The target was the ribonuclease P protein component from Thiodictyon: MGDAGQFKRVFAKPQRFDGGGFLVVARANGLGRARLGLAISKRCCSRAVDRNKLKRIARESFRARAQRLPAVDVVMLCAPKAKQLTNPELFSGLDRAWQKVLGKIWVDS

The starting design was a 75-residue minibinder: EEELERMKEEVGAEGPEAATRNYKRALAFVKSRGMDPDLVEEFEELAAPDPSPDSLAFYAMVLLQEYRRWAKANQ

Predicted complex (target, then binder):
Amino acid sequence: MGDAGQFKRVFAKPQRFDGGGFLVVARANGLGRARLGLAISKRCCSRAVDRNKLKRIARESFRARAQRLPAVDVVMLCAPKAKQLTNPELFSGLDRAWQKVLGKIWVDS
Amino acid sequence: EEELERMKEEVGAEGPEAATRNYKRALAFVKSRGMDPDLVEEFEELAAPDPSPDSLAFYAMVLLQEYRRWAKANQ
Repeated sequence: MGDAGQFKRVFAKPQRFDGGGFLVVARANGLGRARLGLAISKRCCSRAVDRNKLKRIARESFRARAQRLPAVDVVMLCAPKAKQLTNPELFSGLDRAWQKVLGKIWVDS
Repeated sequence: EEELERMKEEVGAEGPEAATRNYKRALAFVKSRGMDPDLVEEFEELAAPDPSPDSLAFYAMVLLQEYRRWAKANQ
């Protein structure tokens, strides 16, 4: 299957989830635990103090969920509305994304 | 658009030995197209802790997906 999607689905099919102030992208990792990476751009959030706040919120939300999450690698990006949201709203958006992640069946490689 | 889809296929198909090259090619591609340089820098920092080939393939796919969205918004 040169171009069959079976092998490719295992290695490279990330799923995208709306996290309110964050875009949450996840893929099965085969490591038995979830991992988090952050990519918060200046274009999305120009002030360094605000970017650091977003990163802290993302890490705290992930840490609270990590043991219950499937074995996925997660990258979080900043959504444009993030700077308009309060901290509780930012956490709530992430919680909704985690619920969707938990509702998916993940096939690791 | 066709070049983007070819790169996404290559990232998915070539496995871990090619992962570093494919990640660097994806970075160079999006930079040459003028993608948000701050976001590109964040992806470079994301890979700096010496991630596994599987992680690099994932970062490349996320980067190319975000490039597609960026490119459509800037048509």

The site centered on the target's strands, where V25, V75 and L77 offered a nonpolar surface bordered by R16, R27, R35 and the loops carrying P14 and A39 to R43. The binder lay against it mainly through helices 3 and 4. Every structure and outcome here came from prediction, and none from an assay. Each trial edited the binder and was compared with the best design so far, the incumbent.

## Trial 1

F58->M/R69->E altered helix 4, where F58 lay against target P14, V25 to R27 and D73 to V75, and R69 sat near the like-charged target R16. The pair was computed to be unfavorable. No reliable pose emerged, perhaps because flexible methionine could not replace a broad aromatic ring.

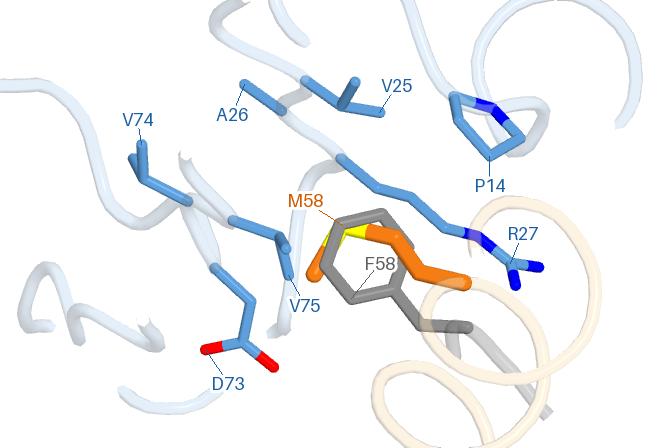
F58->M beside target P14, V25, R27 and V75, with the old side chain gray, the new one orange and target residues blue. The close-ups each come from a single predicted structure, whose polar contacts are dashed; only those that persist from model to model count as bonds in the text.

## Trial 2

F43->Y/Q65->N changed a helix 3 ring resting on target A39 and L77, and a helix 4 glutamine grazing target P14. The computed effect was unfavorable, and the binder's placement became uncertain. Tyrosine may have brought a hydroxyl into nonpolar surroundings.

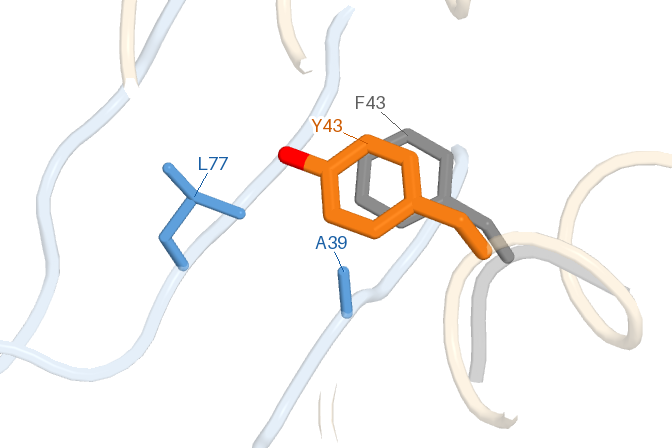
F43->Y beside target A39 and L77.

## Trial 3

In L39->F/S52->D/E66->W/W70->Y, L39 had touched target A39 and S41, while E66 had paired with target R16 and leaned on L77. S52 and W70 had only brushed target R35 and R43, respectively. The set was computed to be unfavorable, with no dependable pose. Added bulk and the removal of a salt bridge were both plausible causes.

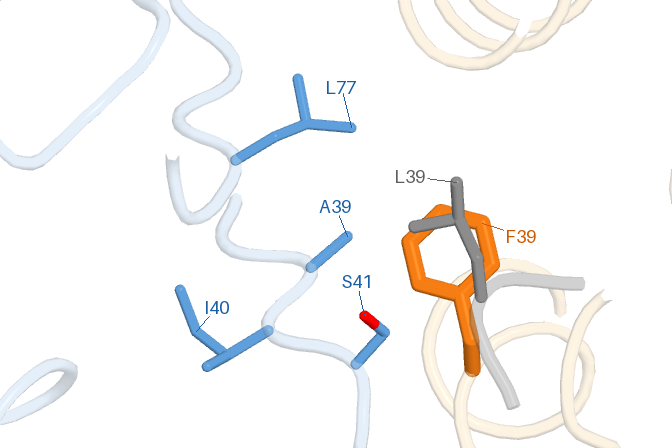
L39->F near target A39, S41 and L77.

## Trial 4

E9->Y/G12->D edited helix 1, where both residues skimmed target K8 and G12 also skimmed target F11. This was computed to be unfavorable. The complex could not be placed with confidence, which such faint original contacts did not explain.

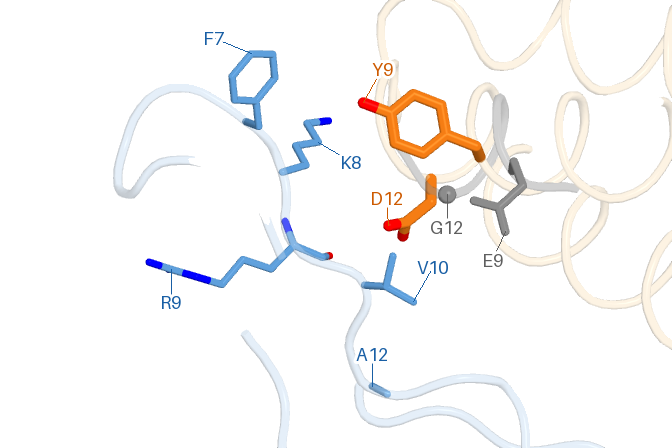
E9->Y/G12->D near target F7, K8 and R9.

## Trial 5

M35->F/V62->I replaced a loop methionine lacking steady target contact and a helix 4 valine resting on target V25. The pair was computed to be favorable and became the incumbent. I62 reached target V75 as well as V25, while F35 made no lasting contact and binder F43 lost target L77. Isoleucine's extra carbon may have filled space over the strands, though that edit was not isolated.

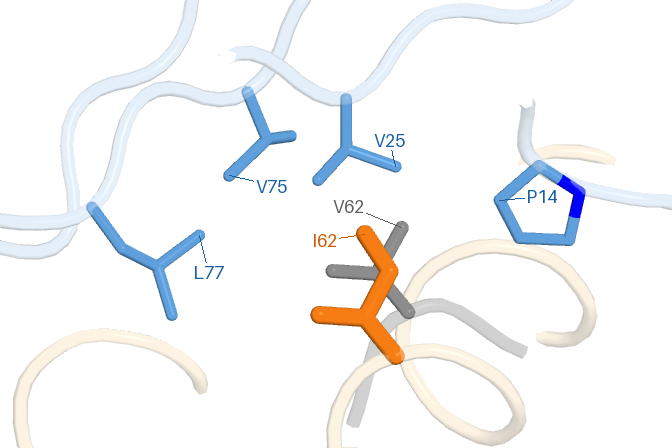
V62->I among target V25, V75 and L77.

## Trial 6

D36->E/D50->Y/F58->Y/E66->S involved D36, hydrogen-bonded to target S41 and lying against R43, the salt bridges from D50 to target R35 and E66 to target R16, and the broadly packed F58. The computed result was strongly unfavorable. No trustworthy pose remained, and removing both bridging carboxylates probably contributed.

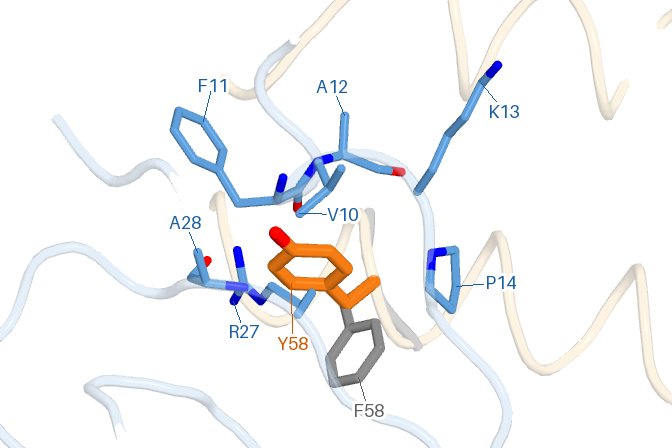
F58->Y, overlaid on the incumbent's pose, near target F11, P14 and R27.

## Trial 7

E42->F/D50->W put aromatics in place of a helix 3 glutamate touching target A39 and I40 and the loop aspartate paired with target R35. The variant was computed to be strongly unfavorable and had no settled pose. Losing acids beside a basic surface was a likely cost.

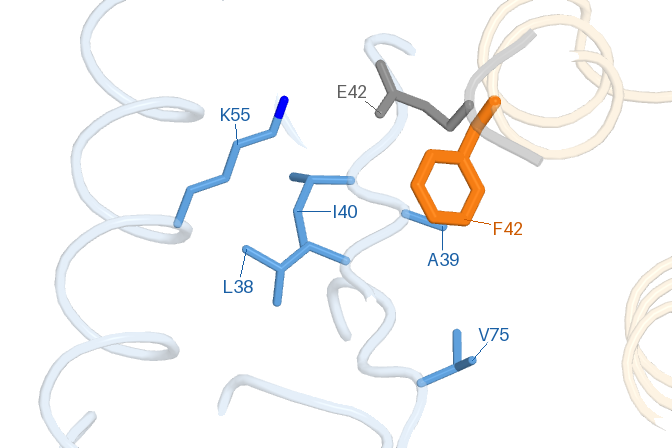
E42->F, overlaid on the incumbent's pose, near target A39, I40 and K55.

## Trial 8

E42->L/D54->H changed the same glutamate and D54 in helix 4, which had a backbone hydrogen bond with target R27. The calculation found this strongly unfavorable, with placement unresolved. Leucine could not offer the charge that had paired E42 with target K55 in the starting design, though histidine may have shared the blame.

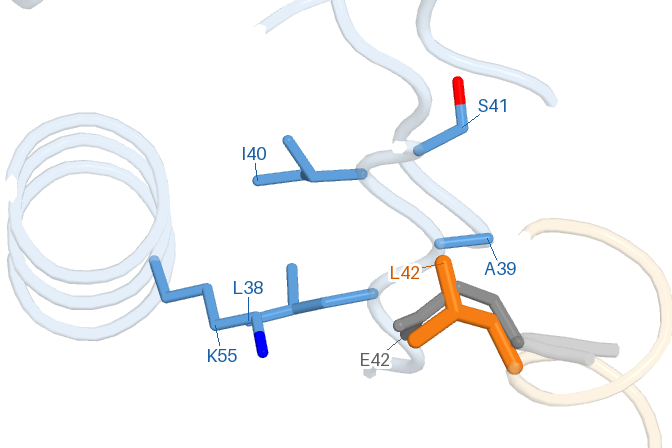
E42->L near target A39, I40 and K55.

## Trial 9

L39->F/E66->I replaced the leucine now nestled against target A39, S41 and L77, and the acid paired with target R16. It was computed to be strongly unfavorable, yielding no credible pose. As in trial 3, crowding at binder position 39 could not be separated from the missing salt bridge.

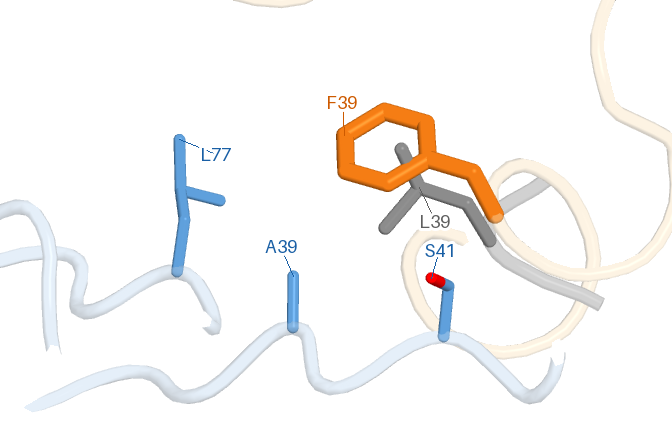
L39->F beside target A39, S41 and L77.

## Trial 10

V11->I/G12->E/F29->L/D54->G changed three residues in helices 1 and 2 without steady target contact, plus D54, with its backbone bond to target R27. Computed to be favorable, the set was carried forward. E12 brushed target K8 and R9, and G54 only grazed target R27. Binder I62 gained target L77, while binder E42 lost target I40. Better packing or added charge attraction may have helped, but no single edit could be credited.

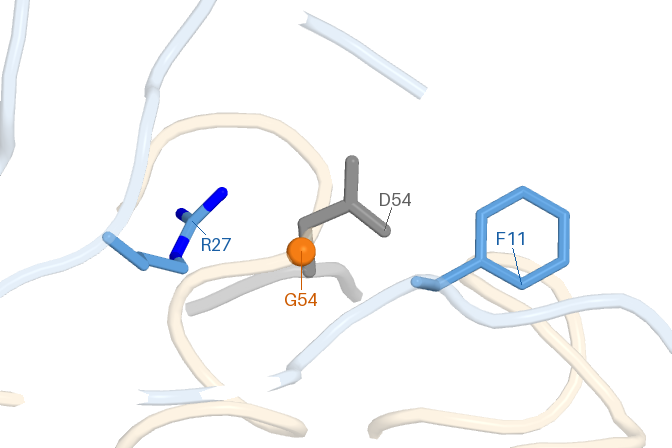
D54->G near target F11 and R27.

## Trial 11

S52->Y/G54->D/F58->Q/E66->W altered a loop serine with no steady contact, the glycine skimming target R27, the ring spanning target P14 to V75, and the glutamate on target R16 and L77. The computed outcome was strongly unfavorable. The pose became unreliable, plausibly because both aromatic packing and a salt bridge were removed.

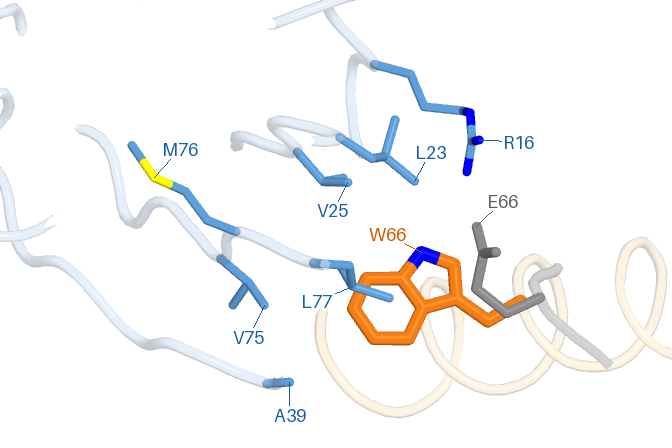
E66->W, overlaid on the incumbent's pose, near target R16, L23 and L77.

## Trial 12

In G34->D/M61->W/I62->V/W70->Q, G34 and W70 had brushed target R43, M61 had rested on target P14, and I62 had covered target V25, V75 and L77. The set was computed to be about neutral, so the incumbent stayed.

W61 added target F11, Q70 hydrogen-bonded to target R43, and D34 had no steady contact. Binder I11 and E12 also reached target F11, and G54 gained a backbone bond with target R27. However, V62 kept only target V25, and the binder lost its L39 contact with target L77, its S55 bond to target R27 and its E66 bridge to target R16. Gains at the rim apparently offset these losses.

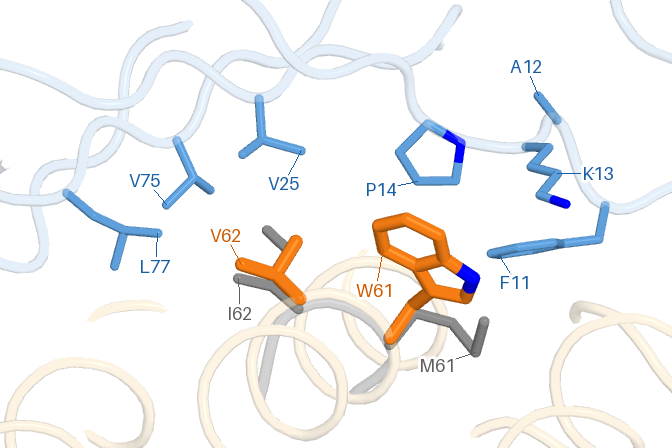
M61->W/I62->V near target F11, P14, V25 and V75.

## Trial 13

D38->A/F43->K edited helix 3, where D38 lay against target K42 and F43 against target A39 and V75. This was computed to be strongly unfavorable, and no firm pose was found. Like the earlier tyrosine, lysine probably introduced polarity where a plain hydrocarbon ring fitted better.

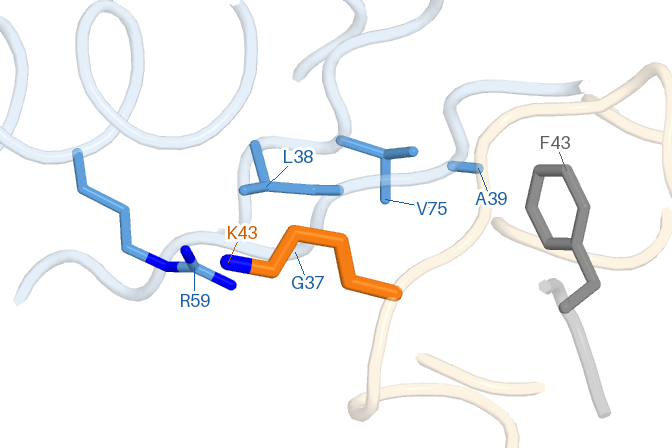
F43->K, overlaid on the incumbent's pose, near target G37, A39 and V75.

## Trial 14

D36->Y/S52->E/F58->Q/E66->M changed the aspartate bonded to target S41, the noncontacting loop serine, the ring over target V25 and its neighbors, and the acid paired with target R16. The combination was computed to be strongly unfavorable. Its placement was doubtful, as in every variant replacing F58, suggesting that the ring mattered, although it was never changed alone.

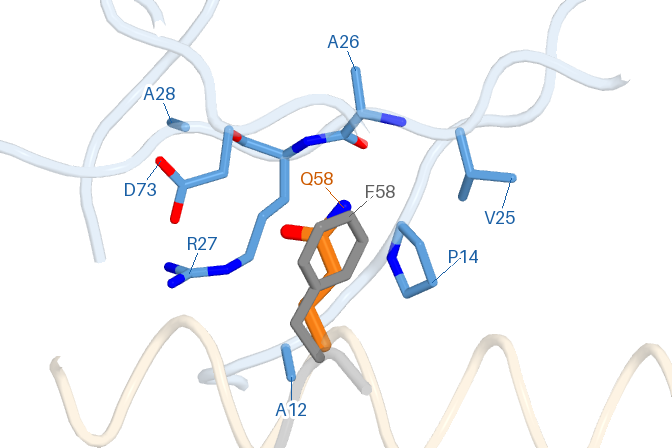
F58->Q, overlaid on the incumbent's pose, near target P14, V25 and R27.

## Trial 15

E12->V/G15->R/F43->E/I62->F replaced E12, which skimmed target K8 and R9, the noncontacting loop residue G15, and F43 and I62, which both touched target V75. The computed effect was strongly unfavorable, without a convincing pose. A buried charge at binder position 43 or excess bulk at 62 could have disrupted the nonpolar center.

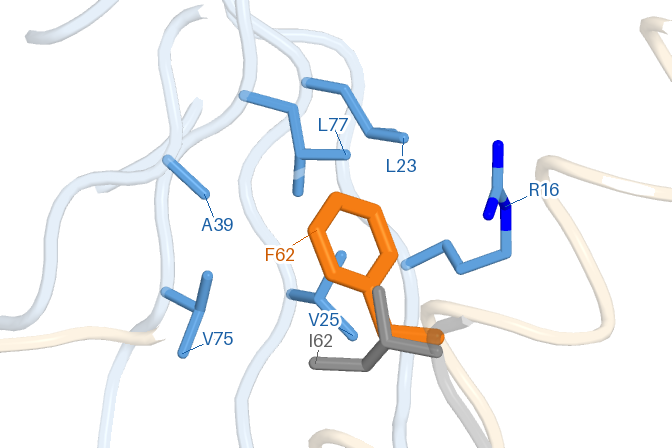
I62->F, overlaid on the incumbent's pose, near target V25, V75 and L77.

## Trial 16

E2->D/L4->A shortened two side chains near the binder's N terminus, neither in steady contact with the target. The pair was computed to be strongly favorable and became the incumbent. Both positions stayed off the interface, while binder A57 gained contact with target F11. The contacts did not explain so large a change.

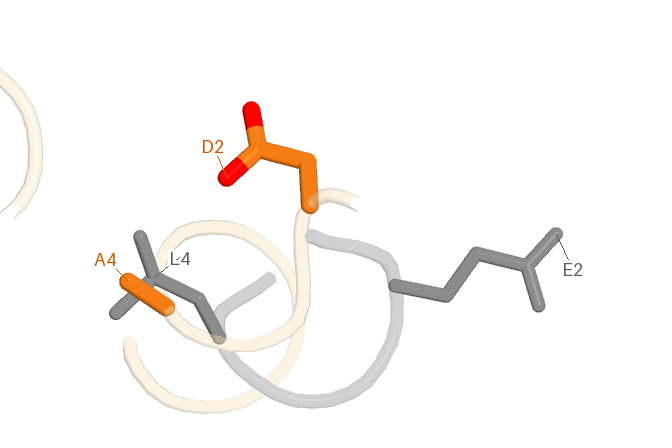
E2->D/L4->A, with no target residue close enough to draw.

## Trial 17

In E17->A/E42->R/D50->E/S55->T, E17 had no steady contact, E42 touched target A39, D50 paired with target R35, and S55 hydrogen-bonded to target R27. These edits were computed to be strongly unfavorable. No secure pose resulted, possibly because arginine faced a basic region and, like phenylalanine and leucine before it, removed the acid at binder position 42.

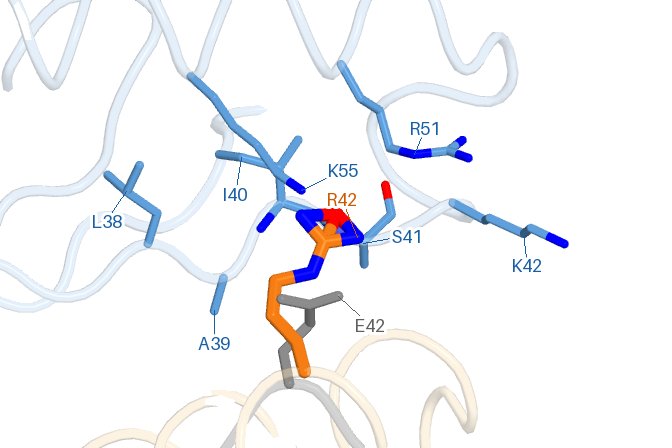
E42->R near target A39, K42, R51 and K55.

## Trial 18

Y23->F/Q65->E changed a helix 2 tyrosine without steady target contact and the glutamine now grazing target R16. The computed result was unfavorable. F23 stayed off the interface and E65 still only grazed that arginine, leaving the decline unexplained.

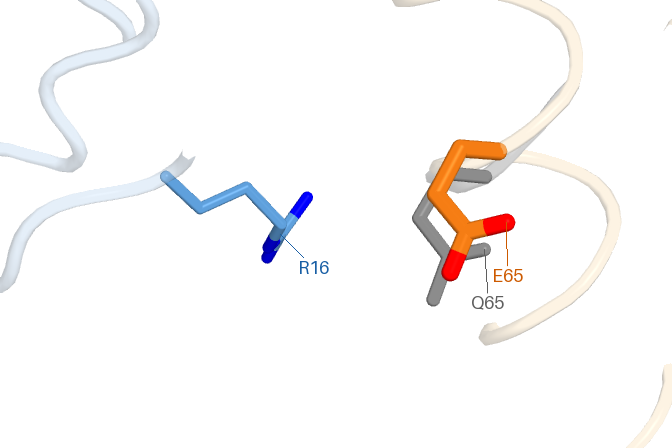
Q65->E beside target R16.

## Trial 19

P16->N/R69->E replaced a helix 2 proline resting on target F7 and F11, and the arginine near target R16. The pair was computed to be unfavorable. E69 formed a salt bridge with target R16, but N16 held no steady contact. Binder E12 moved from target K13 to F11, and binder F43 lost target L77. The lost packing may have outweighed the new bridge, although R69->E, present in trial 1 too, was never shown to help.

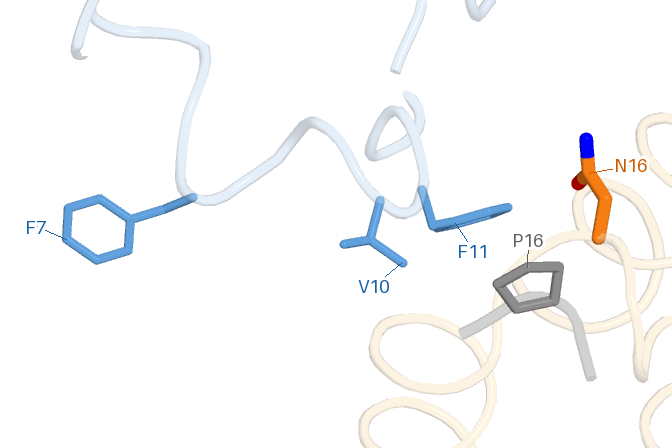
P16->N near target F7, V10 and F11.

## The final design

The best design overall combined the edits of trials 5, 10 and 16: EDEAERMKEEIEAEGPEAATRNYKRALALVKSRGFDPDLVEEFEELAAPDPSPGSLAFYAMILLQEYRRWAKANQ

It was computed to be far more favorable than the start, with a confidently predicted interface.

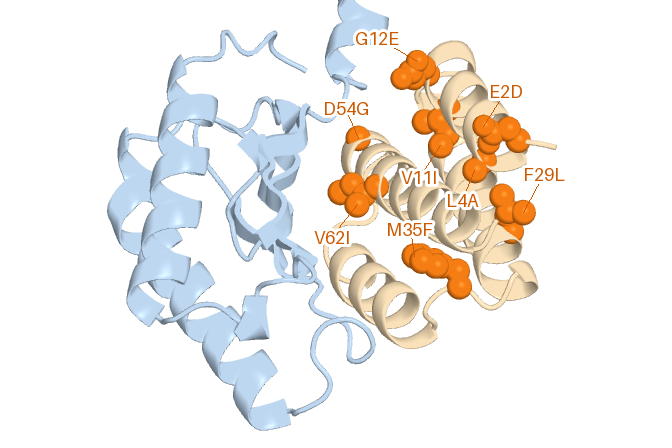
The final complex, with the target pale blue, the binder pale orange and side chains differing from the start as orange spheres.

The predictions favored a nonpolar center: binder F58 against target P14, V25 and R27, with L39, F43, L46, Y59 and a medium-sized aliphatic residue such as I62 covering target A39, V75 and L77. Binder P16, A19 and A57 added small nonpolar contacts on target F11.

Around that center, the predictions favored acids and hydrogen-bonding side chains: binder D36 at target S41, D38 at target K42, D50 at target R35, S55 at target R27 and E66 at target R16, with E42 retained beside target A39.

They argued against replacing F58, making binder position 43 polar, putting aromatics at 39 or 62, or stripping away those acids, though all this evidence came from combined edits. A new salt bridge did not guarantee a computed gain, and the largest improvement came from residues outside the interface.